A minibinder against Arabidopsis cleavage factor Im 25 kDa subunit 2

A loop phenylalanine stood out among the lysines and arginines of the binding site on pre-mRNA cleavage factor Im 25 kDa subunit 2 from Arabidopsis thaliana. The 84-residue binder comprised two helices joined by a long loop. All structures and binding outcomes here were computed, and none was measured.

Target sequence: MAMSQVVNTYPLSNYSFGTKEPKLEKDTSVADRLARMKINYMKEGMRTSVEGILLVQEHNHPHILLLQIGNTFCKLPGGRLKPGENEADGLKRKLTSKLGGNSAALVPDWTVGECVATWWRPNFETMMYPYCPPHITKPKECKRLYIVHLSEKEYFAVPKNLKLLAVPLFELYDNVQRYGPVISTIPQQLSRFHFNMISS

Starting binder: MSLEEKYKKVRKQLEEASDVFYDYLDTYGGGDDDDPGATVNEALLGLSPEELNERFDEMVPEYRELIADLAEQLAAVIEKRRAQ

The two are predicted to dock like this:
């Protein structure tokens, strides 16, 4: 293989983390949300989603940034594309929604890098596979993971009801029970990259 | 209701529930669900971050149970169609 791609990682201390008010839910129940979304949101066919792998370093170990939602649930920042939306543009939109500040000056200029993984949900269950099973012609979701190259310094605004965790790659490895299959395999998906551990 | 009509109804309910659940996971806490004409849920005003997170932990199992129930109903309809 030709020279591995390089990902620059800067110290966690280079980044500033503020808070912002959460955007509150409009609905009191699952039933109410279904009713409202049925009126305002009608989609058929496959869900296409994009998620960002944001890398920093601490003590010469690469770390990814994960959102903690609720008390235990971890998720990469990202979400569903709009119909026809470019994947990089959609990821930037979702990153800004989750971590962007309240003014244009406080919104990162995101640099979306390479897609490193594609995951498929073949049916309505939560199980995802790193390939589309051969007998499945209409999968329910295709999820794509992208490296996001962070600037040397950046500001992130984290909603008060969420936490932004910096998790070392070795913590994810072989830890499906805590992180699920998608996140726990990120270390393997990134194995072909060289992480440049830049000191402050 | 015919088996075909029931199949279409349950399948549509399952697709809707699944889409809404994954949209909920994607948009929680962020500003993506921007409906400027809709009023904020006043029952959620003043809740602490901890209380909002407890609500999330209660909502996820409710979504999963609904999806599982609909998936079981769909499987039953498919089985009846195969028997005919």
């Amino acid at each position: 293989m030709a020279m591995s791609q390089v990902v620059n990682t800067y110290p966690l201390s280079n980044y500033s983390f503020g808070t912002k008010e959460p955007k509150l839910e409009k609905d009191t129940s699952v039933a109410d949300r279904l009713a409202r979304m049925k009126i305002n949101y009608m989609k058929e066919g496959m869900r296409t989603s994009v998620e960002g792998i944001l890398l920093v370093q601490e003590h010469n170990h690469p770390h990814i940034l994960l959102l903690q939602i609720g008390n235990t649930f971890c998720k990469l920042p990202g979400g569903r594309l709009k119909p026809g939306e470019n994947e990089a543009d959609g990821l930037k939109r979702k990153l800004t929604s989750k971590l962007g500040g309240n003014s244009a000056a406080l919104v990162p200029d995101w640099t979306v890098g390479e897609c490193v993984a594609t995951w498929w949900r073949p049916n309505f269950e939560t199980m995802m596979y790193p390939y589309c099973p051969p007998h499945i012609t209409k999968p329910k979701e295709c999820k794509r993971l992208y490296i996001v190259h962070l600037s040397e310094k950046e500001y992130f605004a984290v909603p008060k009801n969420l936490k932004l965790l910096a998790v070392p790659l070795f913590e994810l490895y072989d830890n499906v029970q805590r992180y699920g299959p998608v996140i726990s395999t990120i270390p393997q998906q990134l194995s072909r990259f060289h992480f440049n551990m830049i000191s402050s | 209701m015919s088996l075909e009509e029931k199949y279409k109804k349950v399948r549509k309910q399952l697709e809707e529930a699944s889409d809404v659940f994954y949209d909920y996971l994607d948009t929680y806490g962020g500003g993506d669900d921007d409906d400027p004409g809709a009023t904020v849920n006043e029952a959620l005003l003043g809740l602490s971050p901890e209380e909002l997170n407890e609500r999330f932990d209660e909502m996820v199992p409710e979504y999963r149970e609904l999806i599982a129930d609909l998936a079981e109903q769909l499987a039953a309809v498919i089985e009846k169609r195969r028997a005919q």

Initially, the binder's first helix met that phenylalanine, target Phe124, and a basic surface including Arg33, Arg47 and Arg80. Its loop followed target Leu24 to Asp27, and its second helix reached target Val30, Ile69 to Asn71, and Asn161. Each candidate was made from, and compared with, the working design, the best sequence up to that point.

Candidate 1 carried D26Q+G30A+A43E+M59R. Binder Asp26 had formed salt bridges with target Arg47 and Lys75, and Met59 had rested on target Ser29 and Val30. The substitutions rendered the binder neither more nor less potent in the prediction and were not kept. In a shifted pose, Gln26 lay against target Lys75 and hydrogen-bonded to Lys143, suggesting that a neutral polar group could stand in for the acid.

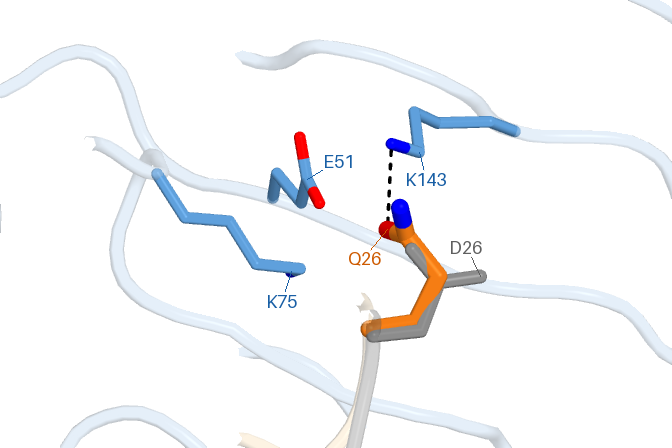
D26Q with target Glu51, Lys75 and Lys143, showing the old side chain in gray, the new one in orange and target residues in blue. Dashes in these pictures mark polar contacts in a single prediction; the discussion ignores those that don't recur across predictions.

Candidate 2 combined D26W+D33Y+N41D. Besides Asp26, it replaced binder Asp33, paired with target Arg33 and Arg36, and Asn41, hydrogen-bonded to the target Asp27 backbone. Here predicted binding fell sharply, and no reliable pose emerged. Removing two acids from basic surroundings while adding one near a target acid may have spoiled the charge match.

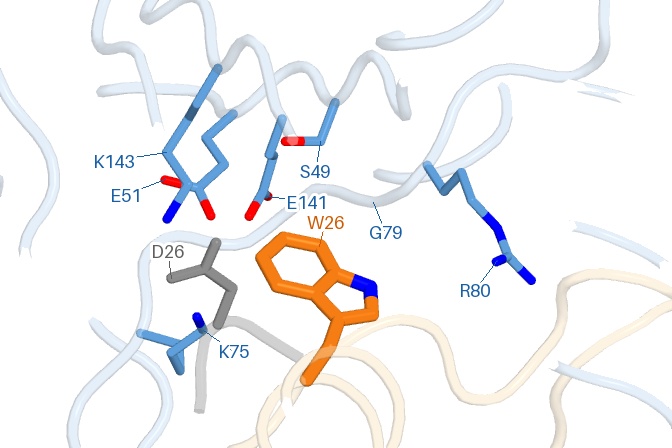
D26W with target Glu51, Lys75, Arg80 and Lys143.

Candidate 3 introduced L14E+Y28W+N41H+R55T. Binder Leu14 had touched target Phe124, Tyr28 had lain against target Glu25, Ile69 and Leu162, and Arg55 had paired with target Glu25. This binder was predicted to stick far worse than the working design. Its placement was too uncertain to single out a cause.

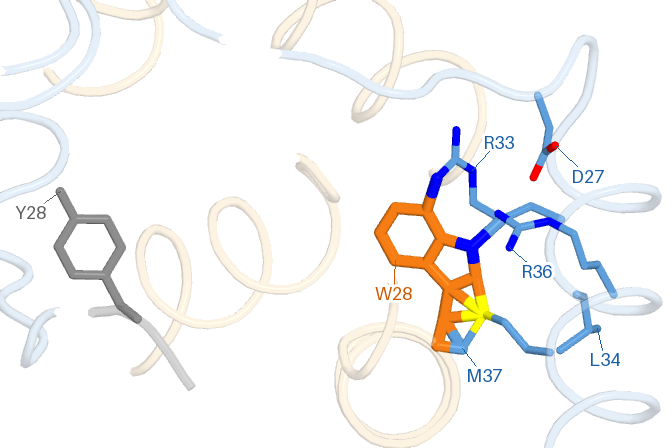
Y28W with target Arg33, Leu34 and Met37.

Candidate 4 carried V20S+Y28G+L45I+M59R. Along with Tyr28 and Met59, it replaced binder Val20, which had touched target Arg33, Leu34 and Met37, and Leu45, which had touched target Leu24. Computed binding came out far stronger, and this became the working design. Ser20 stayed on target Leu34, Gly28 and Ile45 made little contact, and Arg59 hydrogen-bonded to the target Thr28 backbone. Binder Asp19 took over target Arg47 from Asp26, while Tyr22 gained target Met128 and Lys143. Removing the ring at the start of the loop may have let the first helix settle differently, although no substitution was isolated.

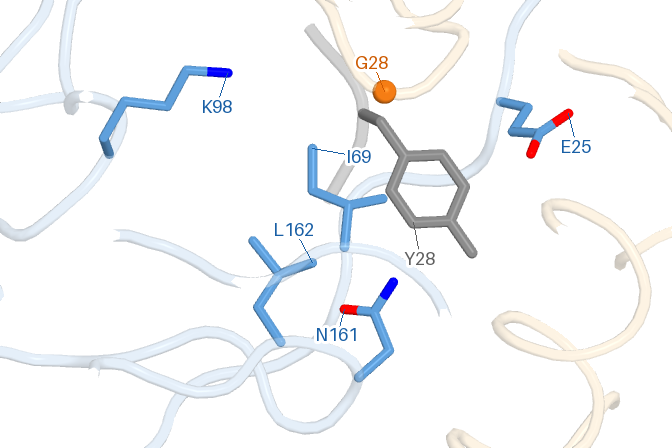
Y28G with target Glu25, Ile69, Asn161 and Leu162.

Candidate 5 combined K9L+A17M+S18V+N41D. Binder Ser18, in the first helix, had touched target Arg121 and Phe124, and loop Asn41 had lain along target Glu25, Asp27 and Thr28. The candidate underperformed the working design in the prediction. Met17 reached target Leu34 and Val18 met target Thr126, but Asp19 lost its bridge to target Arg47. Asp41 kept its backbone hydrogen bond, though its charge plausibly suited the nearby target acids poorly.

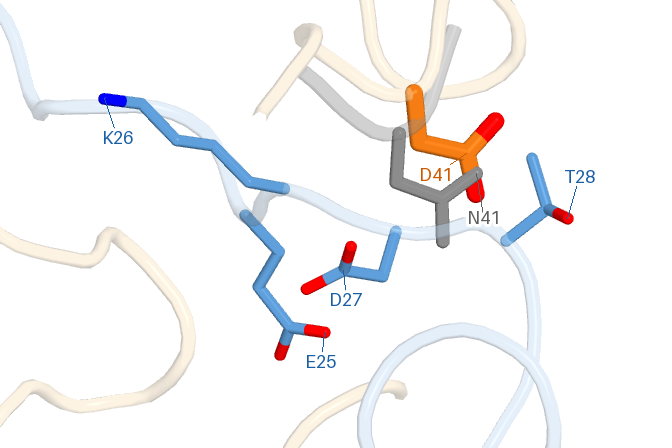
N41D with target Glu25, Lys26, Asp27 and Thr28.

Candidate 6 carried K9L+S18V+D26M. Binder Lys9 had made no lasting contact, while Asp26 had bridged to target Lys143, close to target Glu51 and Glu141. The set rendered the binder far less potent in the model. Met26 lay on target Phe73 and Val18 on target Phe124 to Thr126, but Glu15 lost target Phe124 and Asp19 lost target Arg47. The first helix may have been displaced, though the contacts did not explain so large a drop.

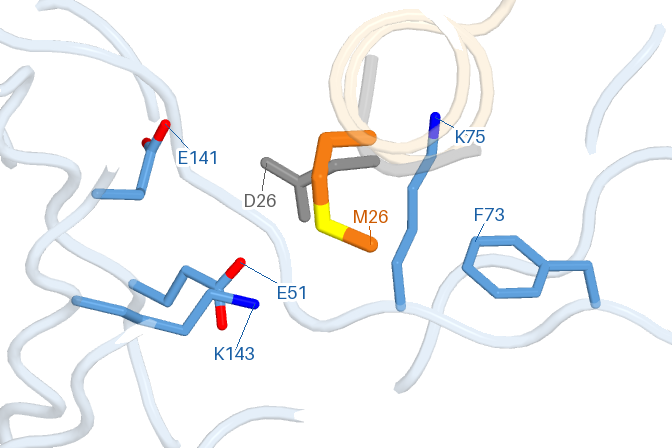
D26M with target Glu51, Phe73, Lys75 and Lys143.

Candidate 7 introduced E15S+D19Y+Y22Q+R59M. Binder Asp19 had bridged target Arg47 and Arg121, and Tyr22 had rested on target Arg121 and Met128. Here the substitutions lowered predicted binding. Tyr19 found target Met37, Arg121 and Phe124, Gln22 touched target Arg121 and Thr126, and Met59 lacked the hydrogen bond to target Thr28. The new packing probably could not replace an acid between two arginines.

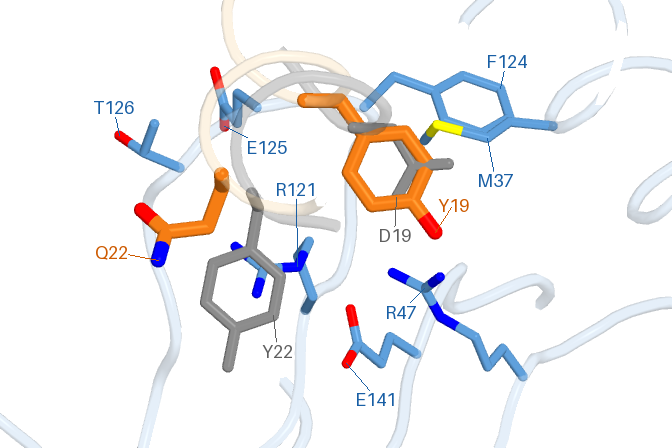
D19Y and Y22Q with target Met37, Arg47, Arg121 and Phe124.

Candidate 8, S18R+Y22D+N53T+D57I, altered both helices. Binder Ser18 and Tyr22 had adjoined target Arg121, while Asn53 and Asp57 had hydrogen-bonded to target Asn161 and Asn71, respectively. This binder was expected to stick far worse than the working design and could not be placed reliably. Both helices may have lost anchoring contacts at once.

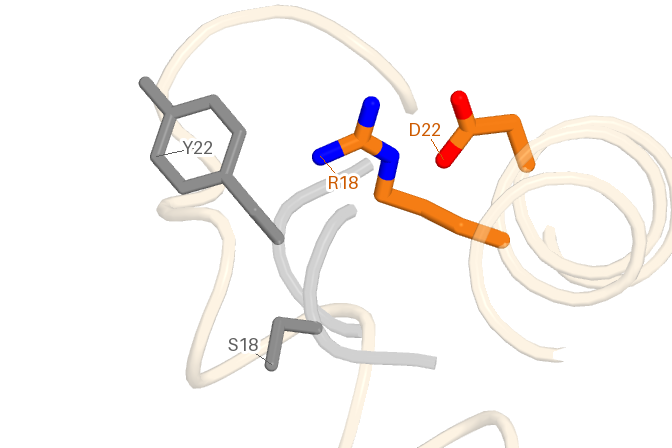
The binder substitutions Y22D and S18R.

Candidate 9 carried F21S+Y22K+G30W+P49Q. Binder Tyr22 had lain on target Arg121, the Gly30 backbone had bonded to target Arg33, and Pro49 had touched target Lys160 and Asn161. Modelled binding came out far weaker, without a dependable pose. A lysine facing basic residues and a bulky ring in the glycine-rich loop were both plausible causes.

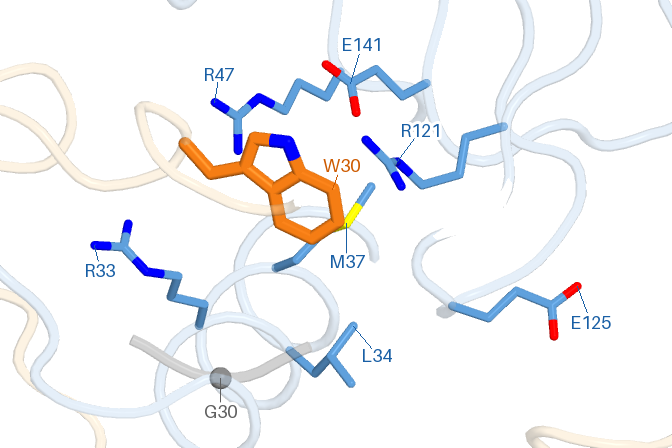
G30W with target Arg33, Met37, Arg47 and Arg121.

Candidate 10 combined D26Y+D34E+F56V+D57N. Binder Asp26 had paired with target Lys143, and in the second helix Phe56 had covered target Ile69 while Asp57 bonded to target Asn71. The candidate greatly underperformed the working design in the prediction. Its contacts were uncertain, but the smaller Val56 may have left a hydrophobic patch uncovered, and Tyr26 may have been too bulky.

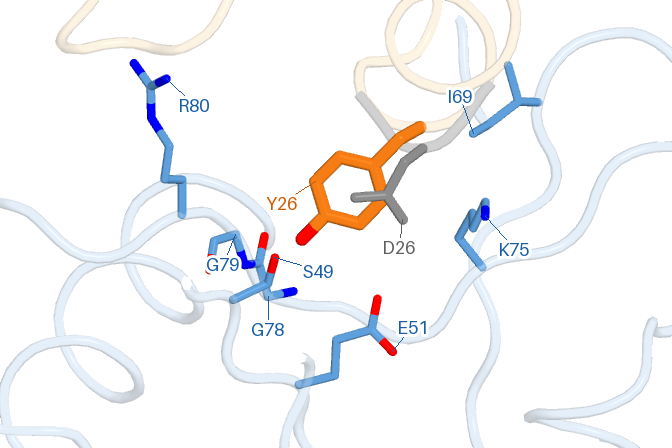
D26Y with target Glu51, Ile69, Lys75 and Arg80.

Candidate 11 introduced A17M+G31A+N41D. Binder Ala17 and Gly31 had only grazed the target, whereas Asn41 had lain against target Asp27 and Thr28. These substitutions rendered the binder less potent in the model. Met17 reached target Val30, Ala31 met target Lys26 and Asp41 hydrogen-bonded to target Thr28, but Asp19 lost both arginine bridges. That loss, or repulsion around Asp41, probably outweighed the gains.

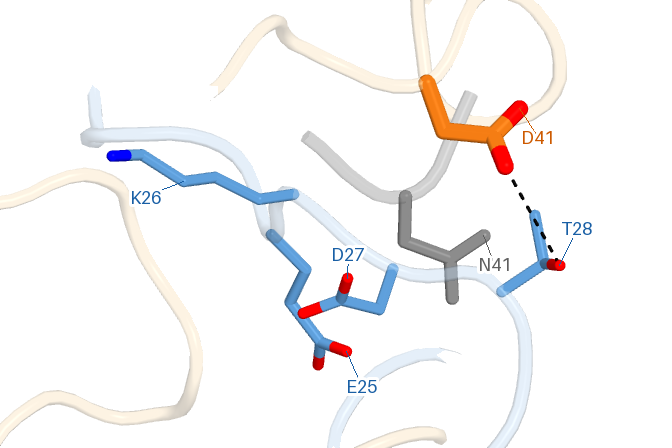
N41D alongside target Glu25 to Thr28.

Candidate 12 carried E15S+F21L+G29Y+Y63Q. Binder Glu15 had touched target Asn123 and Phe124, the Gly29 backbone had bonded to target Lys26 and Arg33, and Tyr63 had covered target Val30. Here predicted binding dropped steeply, leaving no trustworthy pose. The loop may have needed the backbone freedom of glycine, although lost helix packing could also have contributed.

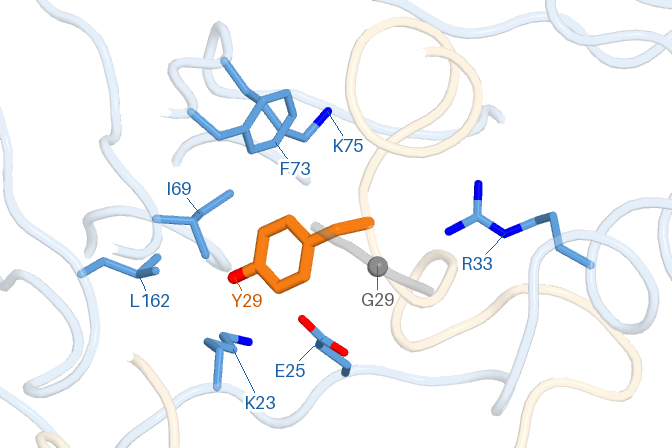
G29Y with target Lys23, Glu25, Arg33 and Ile69.

Candidate 13 combined K8E+G31A+T39V+R81M. Binder Gly31 had brushed target Lys26 and Arg36, Thr39 had paired backbones with target Asp27, and Lys8 and Arg81 had made no lasting contact. This binder was predicted to stick slightly better and became the working design. Val39 kept the backbone bond, and Ala31 rested on target Lys26, a small addition that might account for the gain.

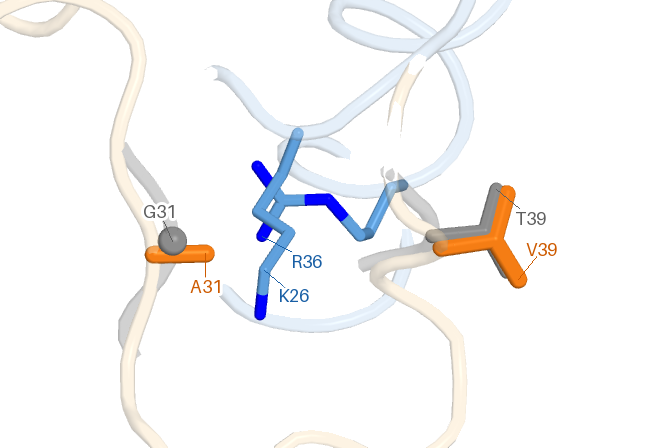
T39V and G31A with target Lys26 and Arg36.

Candidate 14 carried D26M+V40L+P61A. Binder Asp26 had bridged to target Lys143 near Glu51 and Glu141, Val40 had touched target Leu24 and Lys26, and Pro61 had lacked a steady partner. Computed binding came out slightly stronger, and the set was kept. Met26 retained a backbone bond to target Lys75, Leu40 lay on target Leu24, and Ser18 gained a bond to the target Phe124 backbone. Relief of repulsion from the two glutamates may have helped, though candidate 6 showed that D26M did not ensure a gain.

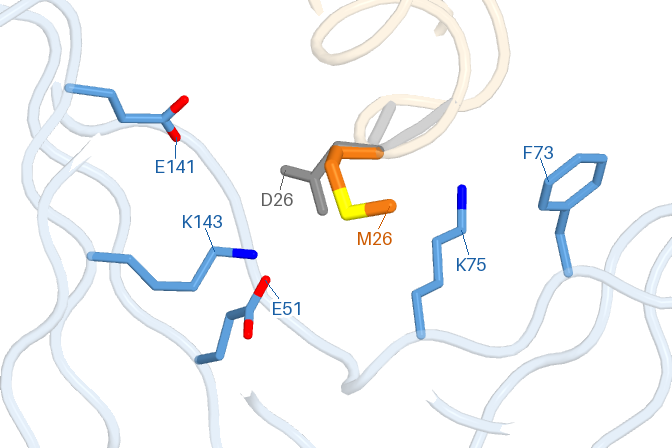
D26M with target Glu51, Lys75, Glu141 and Lys143.

Candidate 15 introduced S18Q+A31G+V39K+I45K. Binder Ser18 had hydrogen-bonded to target Phe124, and Ala31 had touched target Lys23 and Lys26. The candidate underperformed the working design in the model. Lys39 kept the backbone pairing and Lys45 touched target Leu24, but Gln18 and Gly31 made only glancing contact, and Asp23 lost its bridge to target Arg80. These losses, perhaps with added positive charge near a basic surface, were the likely cost.

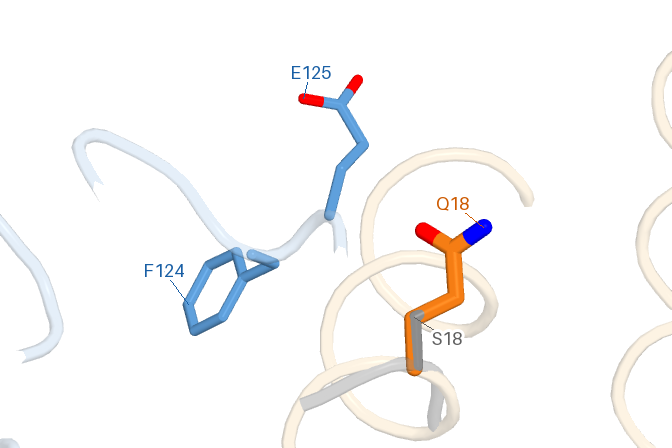
S18Q with target Phe124 and Glu125.

Candidate 16 carried S20V+G28D+L40V. Binder Ser20 had touched target Leu34, Gly28 had grazed target Glu25, Ile69 and Lys75, and Leu40 had covered target Leu24. The set rendered the binder less potent in the prediction. Asp28 formed salt bridges with target Lys75 and Lys98, and Val20 added target Arg33, yet binder Ser18 and Tyr22 lost hydrogen bonds. Larger side chains at positions 20 and 28 may have gained local contacts at the expense of the fit along the helix.

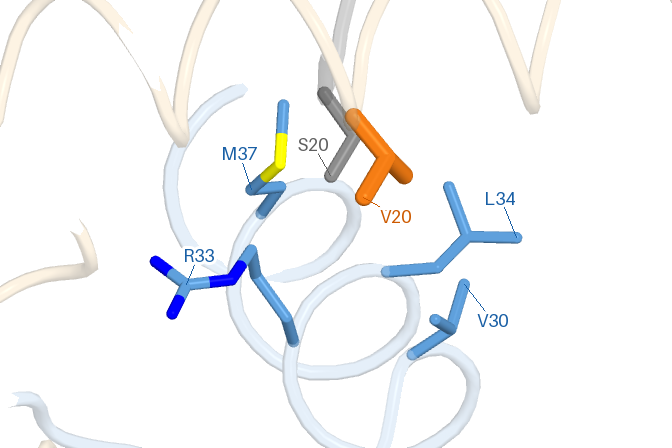
S20V with target Val30, Arg33, Leu34 and Met37.

Candidate 17, E16D+A17M+S18V, changed consecutive residues of the first helix. Binder Glu16 had paired with target Lys38, Ala17 had grazed target Leu34, and Ser18 had bonded to target Phe124. Here predicted binding rose slightly, and the candidate became the working design. Asp16 kept the salt bridge and added target Leu34, Val18 met target Glu125, and both Met17 and Leu66 reached target Val30. Better burial of that valine may have helped, although A17M and S18V had fared worse in other combinations.

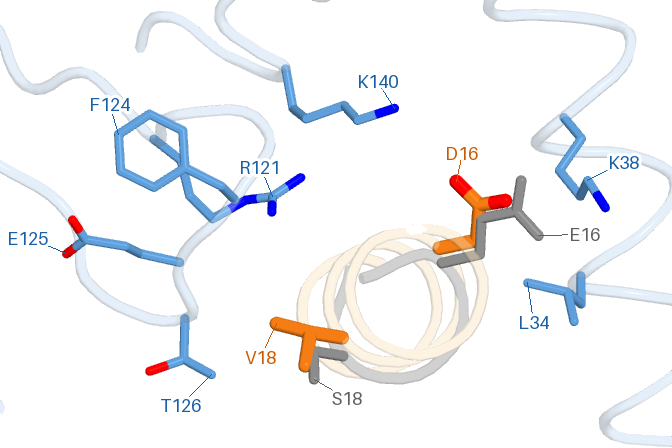
E16D and S18V with target Leu34, Lys38, Phe124 and Glu125.

Candidate 18 combined D19W+Y22W+L25M. Binder Asp19 had bridged target Arg47 and Arg121, Tyr22 had lain on target Arg121, Thr126 and Met128, and Leu25 had touched target Phe73. This binder was predicted to stick far worse than the working design, and its pose was unresolved. The paired tryptophans probably crowded the helix face as well as removing a well-placed charge.

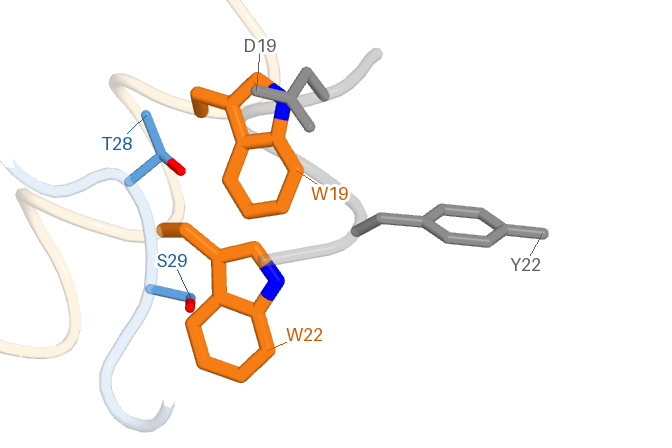
D19W and Y22W with target Thr28 and Ser29.

Candidate 19 carried Y24W+G28I+G37W+F56V. Binder Tyr24 had hydrogen-bonded to target Glu25, Phe56 had covered target Ile69, and both loop glycines had made only light contact. Modelled binding came out far weaker, with no credible placement. Added bulk in the loop and reduced packing on target Ile69 were possible reasons that could not be separated.

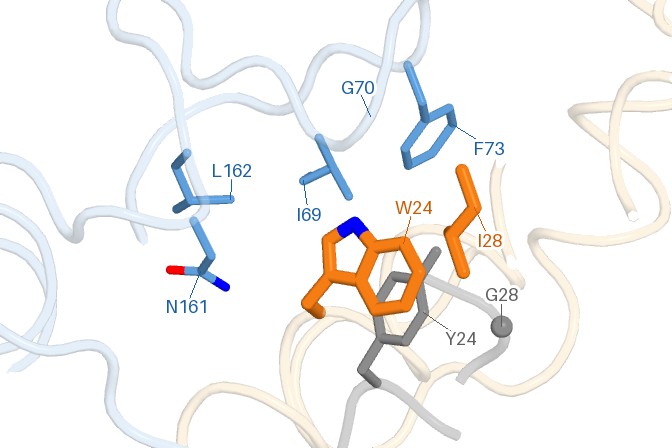
Y24W and G28I with target Ile69, Phe73 and Asn161.

The best design overall was candidate 17, which also inherited the substitutions of candidates 4, 13 and 14. It was predicted to bind far better than the starting binder, with a confidently modelled interface.

Final binder: MSLEEKYEKVRKQLEDMVDSFYDYLMTGGGADDDDPGAVLNEALIGLSPEELNERFDERVAEYRELIADLAEQLAAVIEKMRAQ

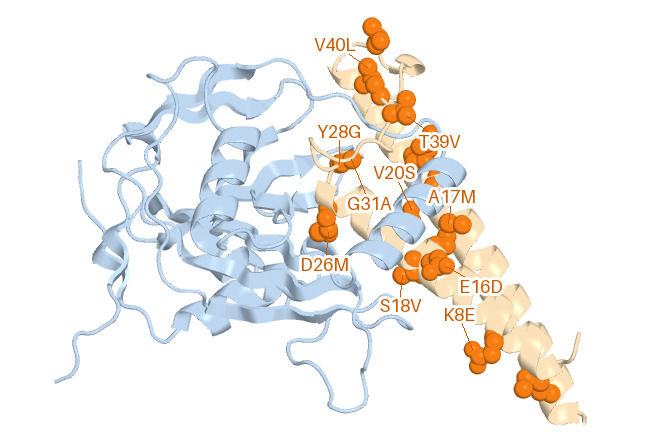
The final complex, with the target in pale blue, the binder in pale orange and side chains that differ from the start as orange spheres.

The predictions favored a first helix presenting acids to the target's basic residues: binder Asp19 to target Arg47 and Arg121, Asp23 to target Arg33 and Arg80, and an acid at 16 to target Lys38. Once formed, the bridge from Asp19 to target Arg47 was never lost without a fall in predicted binding. Packing came from binder Glu15 on target Phe124, Tyr22 on target Arg121 and Met128, and Leu25 and Met26 on target Phe73. Small residues at binder positions 20 and 28 accompanied the largest gain.

In the loop, the predictions favored glycines at 28 to 30, a neutral Asn41, and backbone pairing with target Glu25 to Asp27. In the second helix, they favored an aromatic Phe56 on target Ile69 and hydrogen bonds from Asn53 and Asp57 to target Gly70, Asn71 and Asn161, with binder Tyr63 and Leu66 joining Met17 around target Val30. They disfavored sets that added large aromatics at binder positions 19 or 26 or in the loop, replaced Tyr22, shrank Phe56 or put an acid at 41. Because substitutions always came in groups, these preferences at single positions remained inferences.